# An antibody Fv against an Asgard thioredoxin-like protein

Our target is a thioredoxin-like fold domain-containing protein from the Asgard group: MTDENGEETEAEDDSEKVEIILFKSDTCAFCPRAEEVLRQTIEDFDPGMFKITTYNVSEDPEKAEEFGVFALPTIIIGGMSVTGIPDPEMLLKMILGSKIGMRR

And here is the Fv we start from: VH: EVQLVESGGGLVQPGGSLRLSCAASGFPFNYMWMNWVRQAPGKGLEWVGEIKNKANGYTTHYAESVKGRFTISRDDSKNSLYLQMNSLKTEDTAVYYCARAQLVVSGFDEHVAIFDPWGQGTTVTVSS VL: DIVMTQTPLSLSVTPGQPASISCKSSQSLVASDGKSFLNWVLQKPGQSPQRLIYEGSNRFSGVPDRFSGSGSGTDFTLKISRVEAEDVGVYYCMQGLTPVTFGQGTKLEIK

The two are predicted to dock like this:
């Protein structure tokens, strides 16, 4: 995305985006539902608002240790995590809380 | 791999000041909430305070025993956590640990810290 | 502040025998989603604290299955089914709501 001056703003936008990190595995029974709830929760927001990263611990098990993840599924927003199938209103609160901190 | 290393401890007189540092490596420090916990000689663990990440406004909270005397800060560009200790008292003598917090959200308003890892600690002695 | 009270404050146990440590909180540690935010932490002699149990009953990776946590609300228990020499140290219960508080610690010794 470029601004009115034709300059690249992706790096600045990335630093101001709400980062969402999802941890899952190939064998996690609850993970597909957690992904669906996340997708549904954010689908009415501007997609440019988010930086979404997904880690599959079957493929990258050391990433879970780096983020302190000890249960699956785990969704991390603004450095706070929720495990299991999340409540959509809880995800919204985590998103809005992260956005308020960044905007100040 | 994932590590926290405290430094800056030493001997200081009552009323003096000291600044502790905690160097983090092996994890995305800028996303994590960080804490200080201390342990007086022969005593149990006592929480000192926390600092939130950038997304949560870098806000801090302190135990009542240190409020107004200690200041927690962080520099995400250096993966470093700091504890500025002023107006030190003999009861501040302790091993000081930094700890990474994973904050688990439960319900709509509940944030619960789980500490992992802990650093090895740095010793502060406040004595005449 | 939530007060965490551990009993006993000291245990002396013959190797191979069970040990049980109680932790009581001054307020419920059960969150609105039903999770208990009580952690157990072990500090071995001369070492920094290390994780043991989260959410009342879940072992961290690498923690032997002879350790088990139970309880809910205000009453929590840590049990070691068969104490080994490497289990010596001070056990703390901890609640993670701000301000974070710890129990007084329970020193486990081998007799």
């Amino acid at each position: 995305m470029t601004d009115e001056n034709g300059e690249e703003t992706e790096a600045e936008d990335d630093s101001e985006k709400v980062e969402i990190i999802l941890f899952k595995s190939d064998t996690c029974a609850f993970c597909p539902r957690a992904e669906e709830v996340l997708r549904q929760t954010i689908e009415d927001f501007d997609p440019g608002m988010f930086k979404i990263t997904t880690y599959n611990v079957s493929e990258d098990p050391e990433k879970a240790e780096e983020f302190g993840v000890f249960a699956l599924p785990t969704i991390i927003i603004g450095g706070m995590s929720v495990t299991g199938i999340p409540d959509p209103e809880m995800l919204l609160k985590m998103i809005l809380g992260s956005k308020i901190g960044m905007r100040r | 791999e994932v590590q926290l290393v405290e430094s800056g401890g030493g001997l200081v007189q009552p009323g003096g000041s000291l600044r502790l540092s905690c160097a983090a490596s092996g994890f995305p420090f800028n996303y994590m909430w960080m804490n200080w916990v201390r342990q007086a000689p022969g005593k149990g663990l006592e929480w000192v305070g926390e600092i939130k990440n950038k997304a949560n406004g870098y806000t801090t909270h302190y135990a009542e025993s240190v409020k107004g005397r200690f200041t927690i800060s962080r520099d995400d560009s250096k993966n470093s956590l700091y504890l500025q200790m002023n107006s030190l008292k003999t009861e501040d003598t302790a091993v000081y640990y930094c700890a990474r917090a994973q904050l688990v959200v439960s319900g709509f308003d509940e944030h619960v810290a789980i500490f992992d890892p802990w650093g090895q600690g740095t010793t502060v002695t406040v004595s005449s | 502040d939530i007060v965490m009270t551990q009993t006993p404050l000291s245990l002396s146990v013959t190797p191979g025998q069970p040990a049980s440590i109680s932790c009581k909180s001054s307020q419920s540690l059960v969150a609105s989603d039903g999770k208990s935010f009580l952690n157990w932490v072990l500090q071995k002699p001369g070492q920094s604290p290390q994780r043991l149990i989260y959410e009342g009953s879940n072992r961290f990776s690498g923690v032997p299955d002879r350790f088990s946590g139970s309880g809910s609300g205000t009453d929590f228990t840590l049990k070691i089914s068969r104490v080994e020499a490497e289990d010596v140290g001070v056990y703390y219960c901890m609640q993670g709501l701000t301000p974070v508080t710890f129990g007084q610690g329970t020193k486990l010794e081998i007799k």

The site spans a target helix and loop from Glu65 to Ala71, a turn at Gly78 and Gly79, the strand carrying Met80 and Ser81, and a helix bearing Met90, Lys93 and Met94. Glu19 contributes from another strand.

I'll mark heavy-chain residues H: and light-chain residues L:, numbered sequentially along each chain; target residues have no prefix. Every structure and binding change here is a computational prediction, with no measurement behind it. We compare each mutant with the parent, the best design so far.

## CDR-H1 and the edges of the site

Let's begin with H:Y31E plus H:D109F. H:Tyr31 hydrogen-bonds to Glu19 and rests against Phe67, while H:Asp109 forms a salt bridge with Lys93. The pair is predicted to be deleterious, so we keep the parent. The model cannot place this mutant reliably. Putting a carboxylate near Glu19 and removing a salt bridge could both hurt, but we can't separate them.

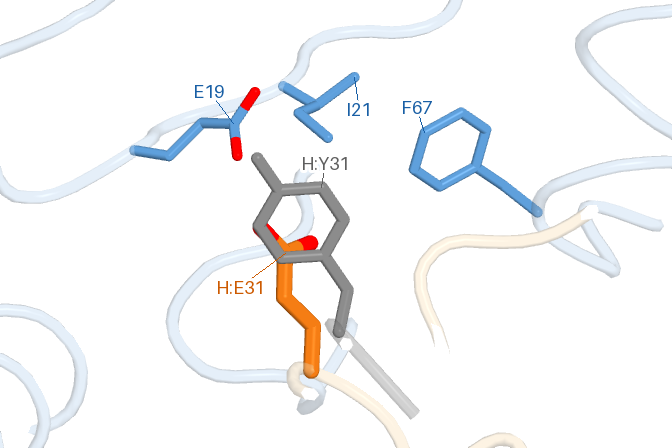
H:Y31E beside Glu19, Ile21 and Phe67, with the old side chain gray, the new one orange and target residues blue. In every panel, a dashed line is a polar contact in that particular model; the description keeps to bonds found in a majority of the models.

Now take H:Y31L with H:L103R. The same tyrosine goes, along with a leucine that touches Met80 and pairs its backbone with Ser81. The modelled interaction gets stronger, and this becomes the parent. H:Leu31 touches Glu19 without a hydrogen bond, and H:Arg103 keeps the backbone pairing but leaves Met80. Meanwhile H:Trp33 gains a bond to the Gly78 backbone and contact with Gly79. That adjustment may help, though neither substitution can claim the credit alone.

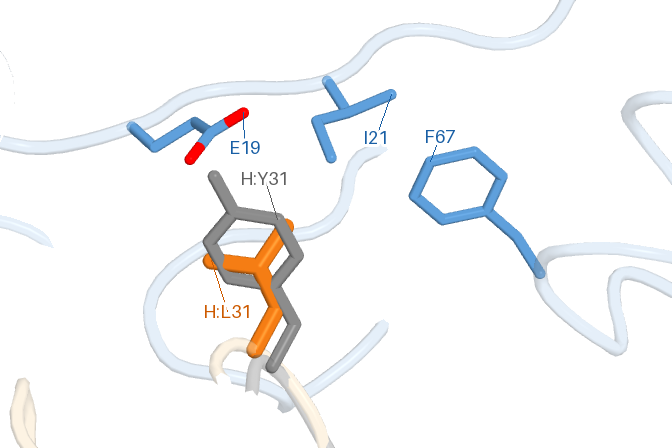
H:Y31L with Glu19, Ile21 and Phe67.

What about H:F108I? In this parent, H:Phe108 only grazes Asp87 and Met90. The substitution is predicted to be neutral, and we leave it behind. Isoleucine settles against Met90, but that hydrophobic contact apparently adds little.

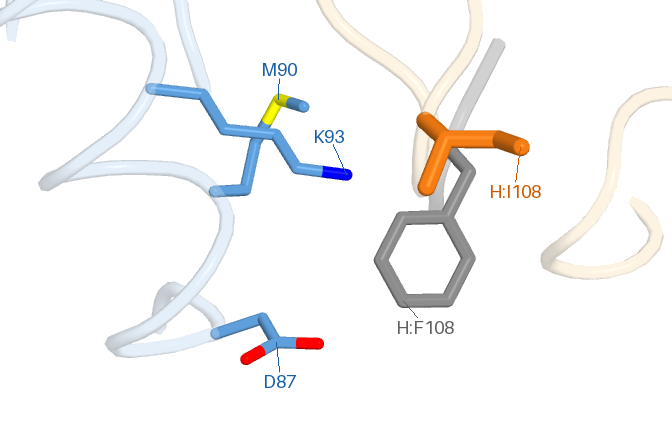
H:F108I with Asp87, Met90 and Lys93.

H:P28Y replaces a CDR-H1 proline lying against Phe67. It is computed to be unfavorable, so the proline stays. The tyrosine touches Glu66 and Phe67, hydrogen-bonds to Lys63 and makes a backbone bond with Glu66. Elsewhere, however, H:Trp33 lets go of the glycine turn, and H:Arg100 loses its bond to Glu66. The local gains seem to cost more across the site.

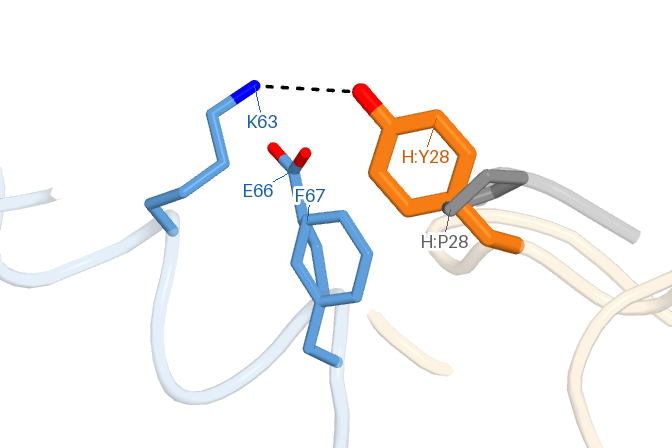
H:P28Y with Lys63, Glu66 and Phe67.

In CDR-H2, H:G57A adds a methyl group where glycine just brushes Gly101. The modelled interaction is essentially unchanged, and the parent stands. Alanine makes equally marginal contact, probably too little to matter.

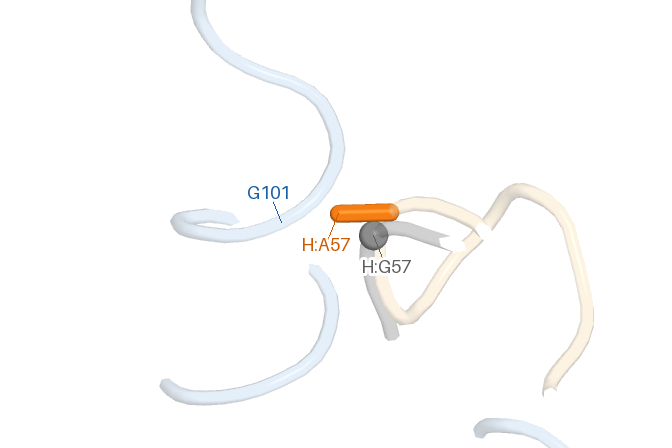
H:G57A near Gly101.

## The glycine turn, the strand and their surroundings

Next we combine H:N53Y and H:R100H. Both original side chains hydrogen-bond to target backbone, H:Asn53 at Gly78 and H:Arg100 at Glu65 and Glu66. This mutant is predicted to destabilize the complex severely, and we drop it. With no dependable structure, I can only infer why: tyrosine may crowd the turn, and histidine lacks arginine's reach and usually its charge.

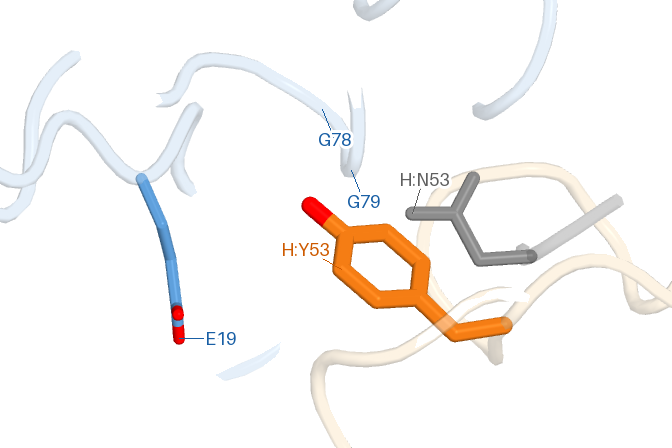
H:N53Y with Glu19, Gly78 and Gly79.

H:R103V takes us back to the CDR-H3 arginine whose backbone pairs with Ser81. The substitution is computed to be favorable, giving us a new parent. Valine keeps the pairing and restores contact with Met80. That makes chemical sense: a beta-branched side chain favors strand geometry, and a nonpolar one should suit methionine.

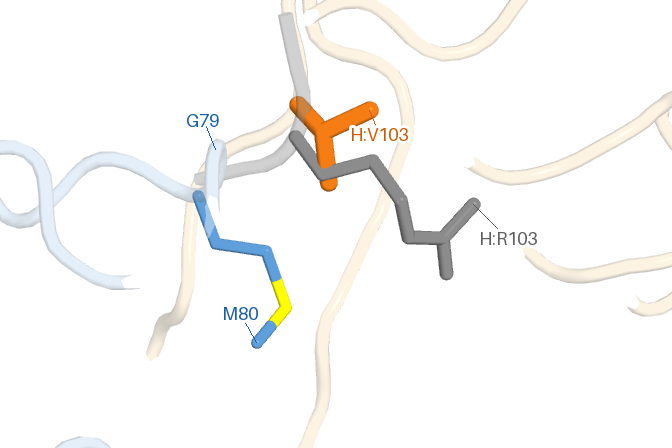
H:R103V beside Gly79 and Met80.

From there we try H:V103H with L:F60W, changing that valine against Met80 and a CDR-L2 ring against Phe70. The modelled interaction gets weaker, so neither is kept. Both new residues retain the old contacts, and H:Trp33 even regains Gly79. The contacts don't explain the loss, and either substitution could be responsible.

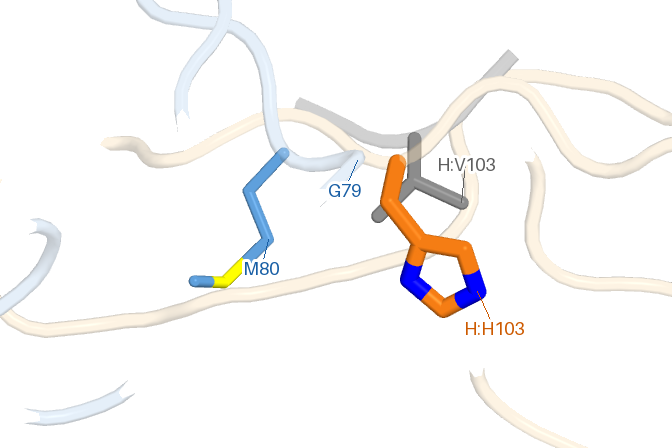
H:V103H beside Gly79 and Met80.

Out in CDR-H1, H:G26R replaces a glycine that hardly reaches Glu66. It is predicted to be neutral and isn't carried forward. You might expect a salt bridge, but the arginine also just skims Glu66, presumably staying mostly in solvent.

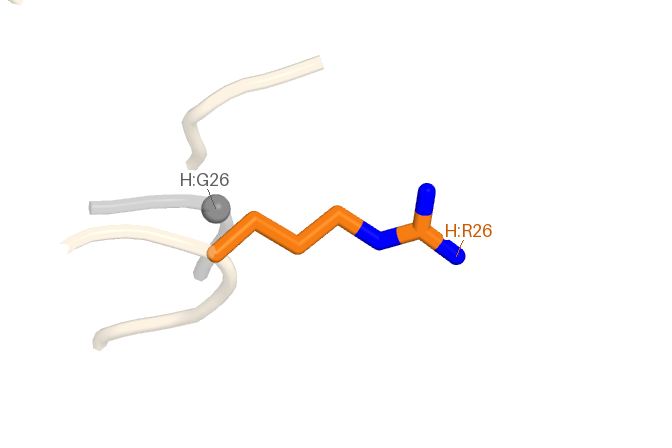
H:G26R, with no target residue close enough to be drawn.

Consider H:V105W. This CDR-H3 valine nestles among Met80, Met90 and Met94 while its backbone pairs with Ser81. Tryptophan is predicted to destabilize the complex, and we stay with valine. All those contacts survive, and H:Arg100 gains a bond to Glu65, so they offer no clear explanation. Perhaps the indole is too bulky to sit comfortably among the methionines.

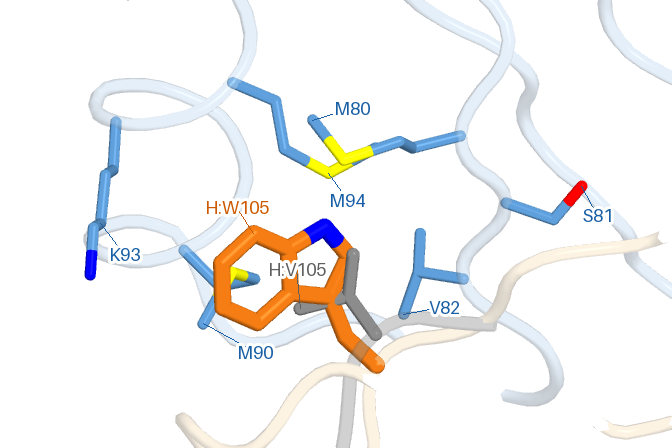
H:V105W among Met80, Ser81, Met90 and Met94.

H:N53H changes only the asparagine that bonds to the Gly78 backbone. It is computed to be strongly unfavorable, and the parent remains. Histidine still makes that bond and presses against Gly78, but neighboring H:Asn56 loses its own bond there, and H:Ala55 now touches Ser98. I suspect a ring displaces CDR-H2, which would also fit the earlier mutant containing H:Tyr53.

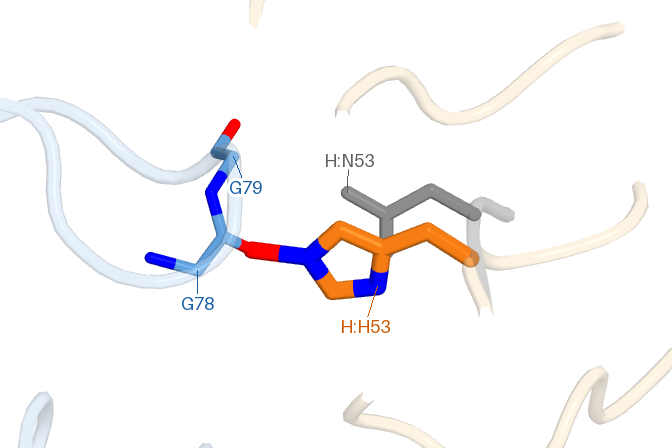
H:N53H at Gly78 and Gly79.

## Around Met80

H:W33F shrinks a CDR-H1 aromatic residue that leans on Met80. The change is predicted to be beneficial, and we adopt this mutant as the parent. Phenylalanine touches both Gly79 and Met80, and H:Arg100 picks up a bond to the Glu65 backbone. The smaller ring may let the antibody seat more closely against the turn.

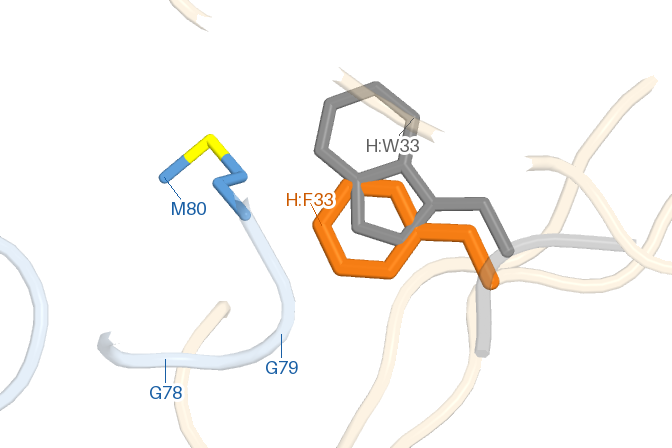
H:W33F with Gly78, Gly79 and Met80.

With H:N56Y, we replace the other asparagine bonded to the Gly78 backbone. The modelled interaction holds about level, so we keep the asparagine. Tyrosine exchanges the hydrogen bond for packing against Gly78 and Met80, apparently an even trade.

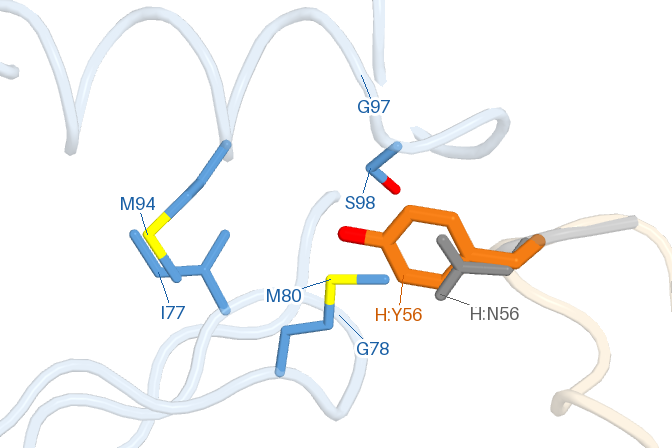
H:N56Y with Gly78, Met80, Met94 and Ser98.

Now pair H:Q102P with H:V105M. H:Gln102 lies against Gly68 and Phe70, and H:Val105 sits among the methionines, bonded to Ser81. This mutant is predicted to be highly deleterious, and we set it aside. H:Met105 preserves the valine's contacts, but H:Pro102 keeps only Gly68; H:Ala113 also loses Phe70, and H:Glu110 loses Met80. Proline may distort CDR-H3, although we can't rule out a cost from the longer methionine.

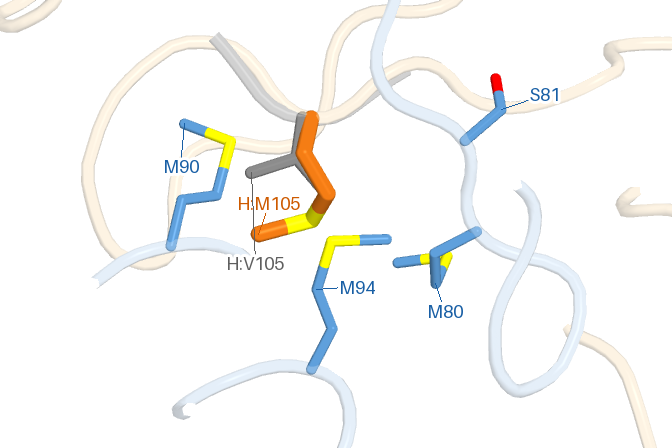
H:V105M among Met80, Ser81, Met90 and Met94.

## The interface as a whole

The best design carries H:Y31L, H:W33F and H:L103V, the valine arriving by way of arginine. Its modelled interaction is far stronger than that of the starting Fv.

Here is its sequence: VH: EVQLVESGGGLVQPGGSLRLSCAASGFPFNLMFMNWVRQAPGKGLEWVGEIKNKANGYTTHYAESVKGRFTISRDDSKNSLYLQMNSLKTEDTAVYYCARAQVVVSGFDEHVAIFDPWGQGTTVTVSS VL: DIVMTQTPLSLSVTPGQPASISCKSSQSLVASDGKSFLNWVLQKPGQSPQRLIYEGSNRFSGVPDRFSGSGSGTDFTLKISRVEAEDVGVYYCMQGLTPVTFGQGTKLEIK

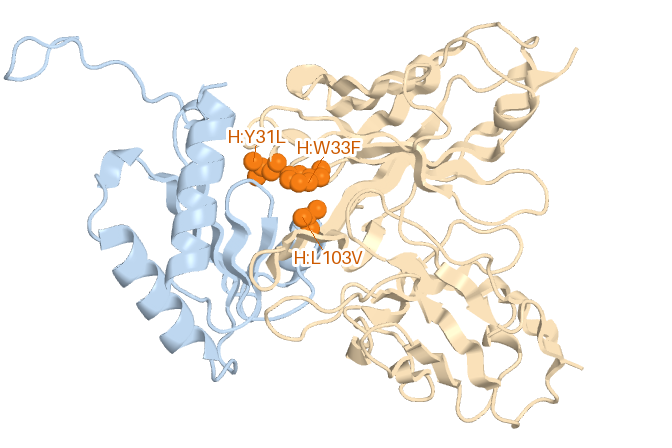
The final complex, with the target pale blue, the binder pale orange and side chains that differ from the start as orange spheres.

So what does this target want? The predictions favor a CDR-H3 that pairs its backbone with Ser81 and offers compact hydrophobic side chains to the methionines, as H:Val103 and H:Val105 do. At the glycine turn, they favor phenylalanine over tryptophan at H:33 and a small hydrogen-bonding amide at H:53. Leucine is accommodated at H:31, though its own contribution is never isolated.

The favored design also keeps H:Pro28 against Phe67, H:Arg100 reaching the backbone of Glu65 and Glu66, and H:Gln102, L:Tyr54 and L:Phe60 around Phe70.

The predictions argue against aromatic rings at H:28, H:53 and H:105. From paired substitutions only, they also caution against glutamate at H:31, histidine at H:100 or H:103, and proline at H:102. The changes tried at H:26, H:56, H:57 and H:108 bring no computed gain. On this surface, a close fit that preserves the backbone hydrogen bonds appears to count for more than added bulk.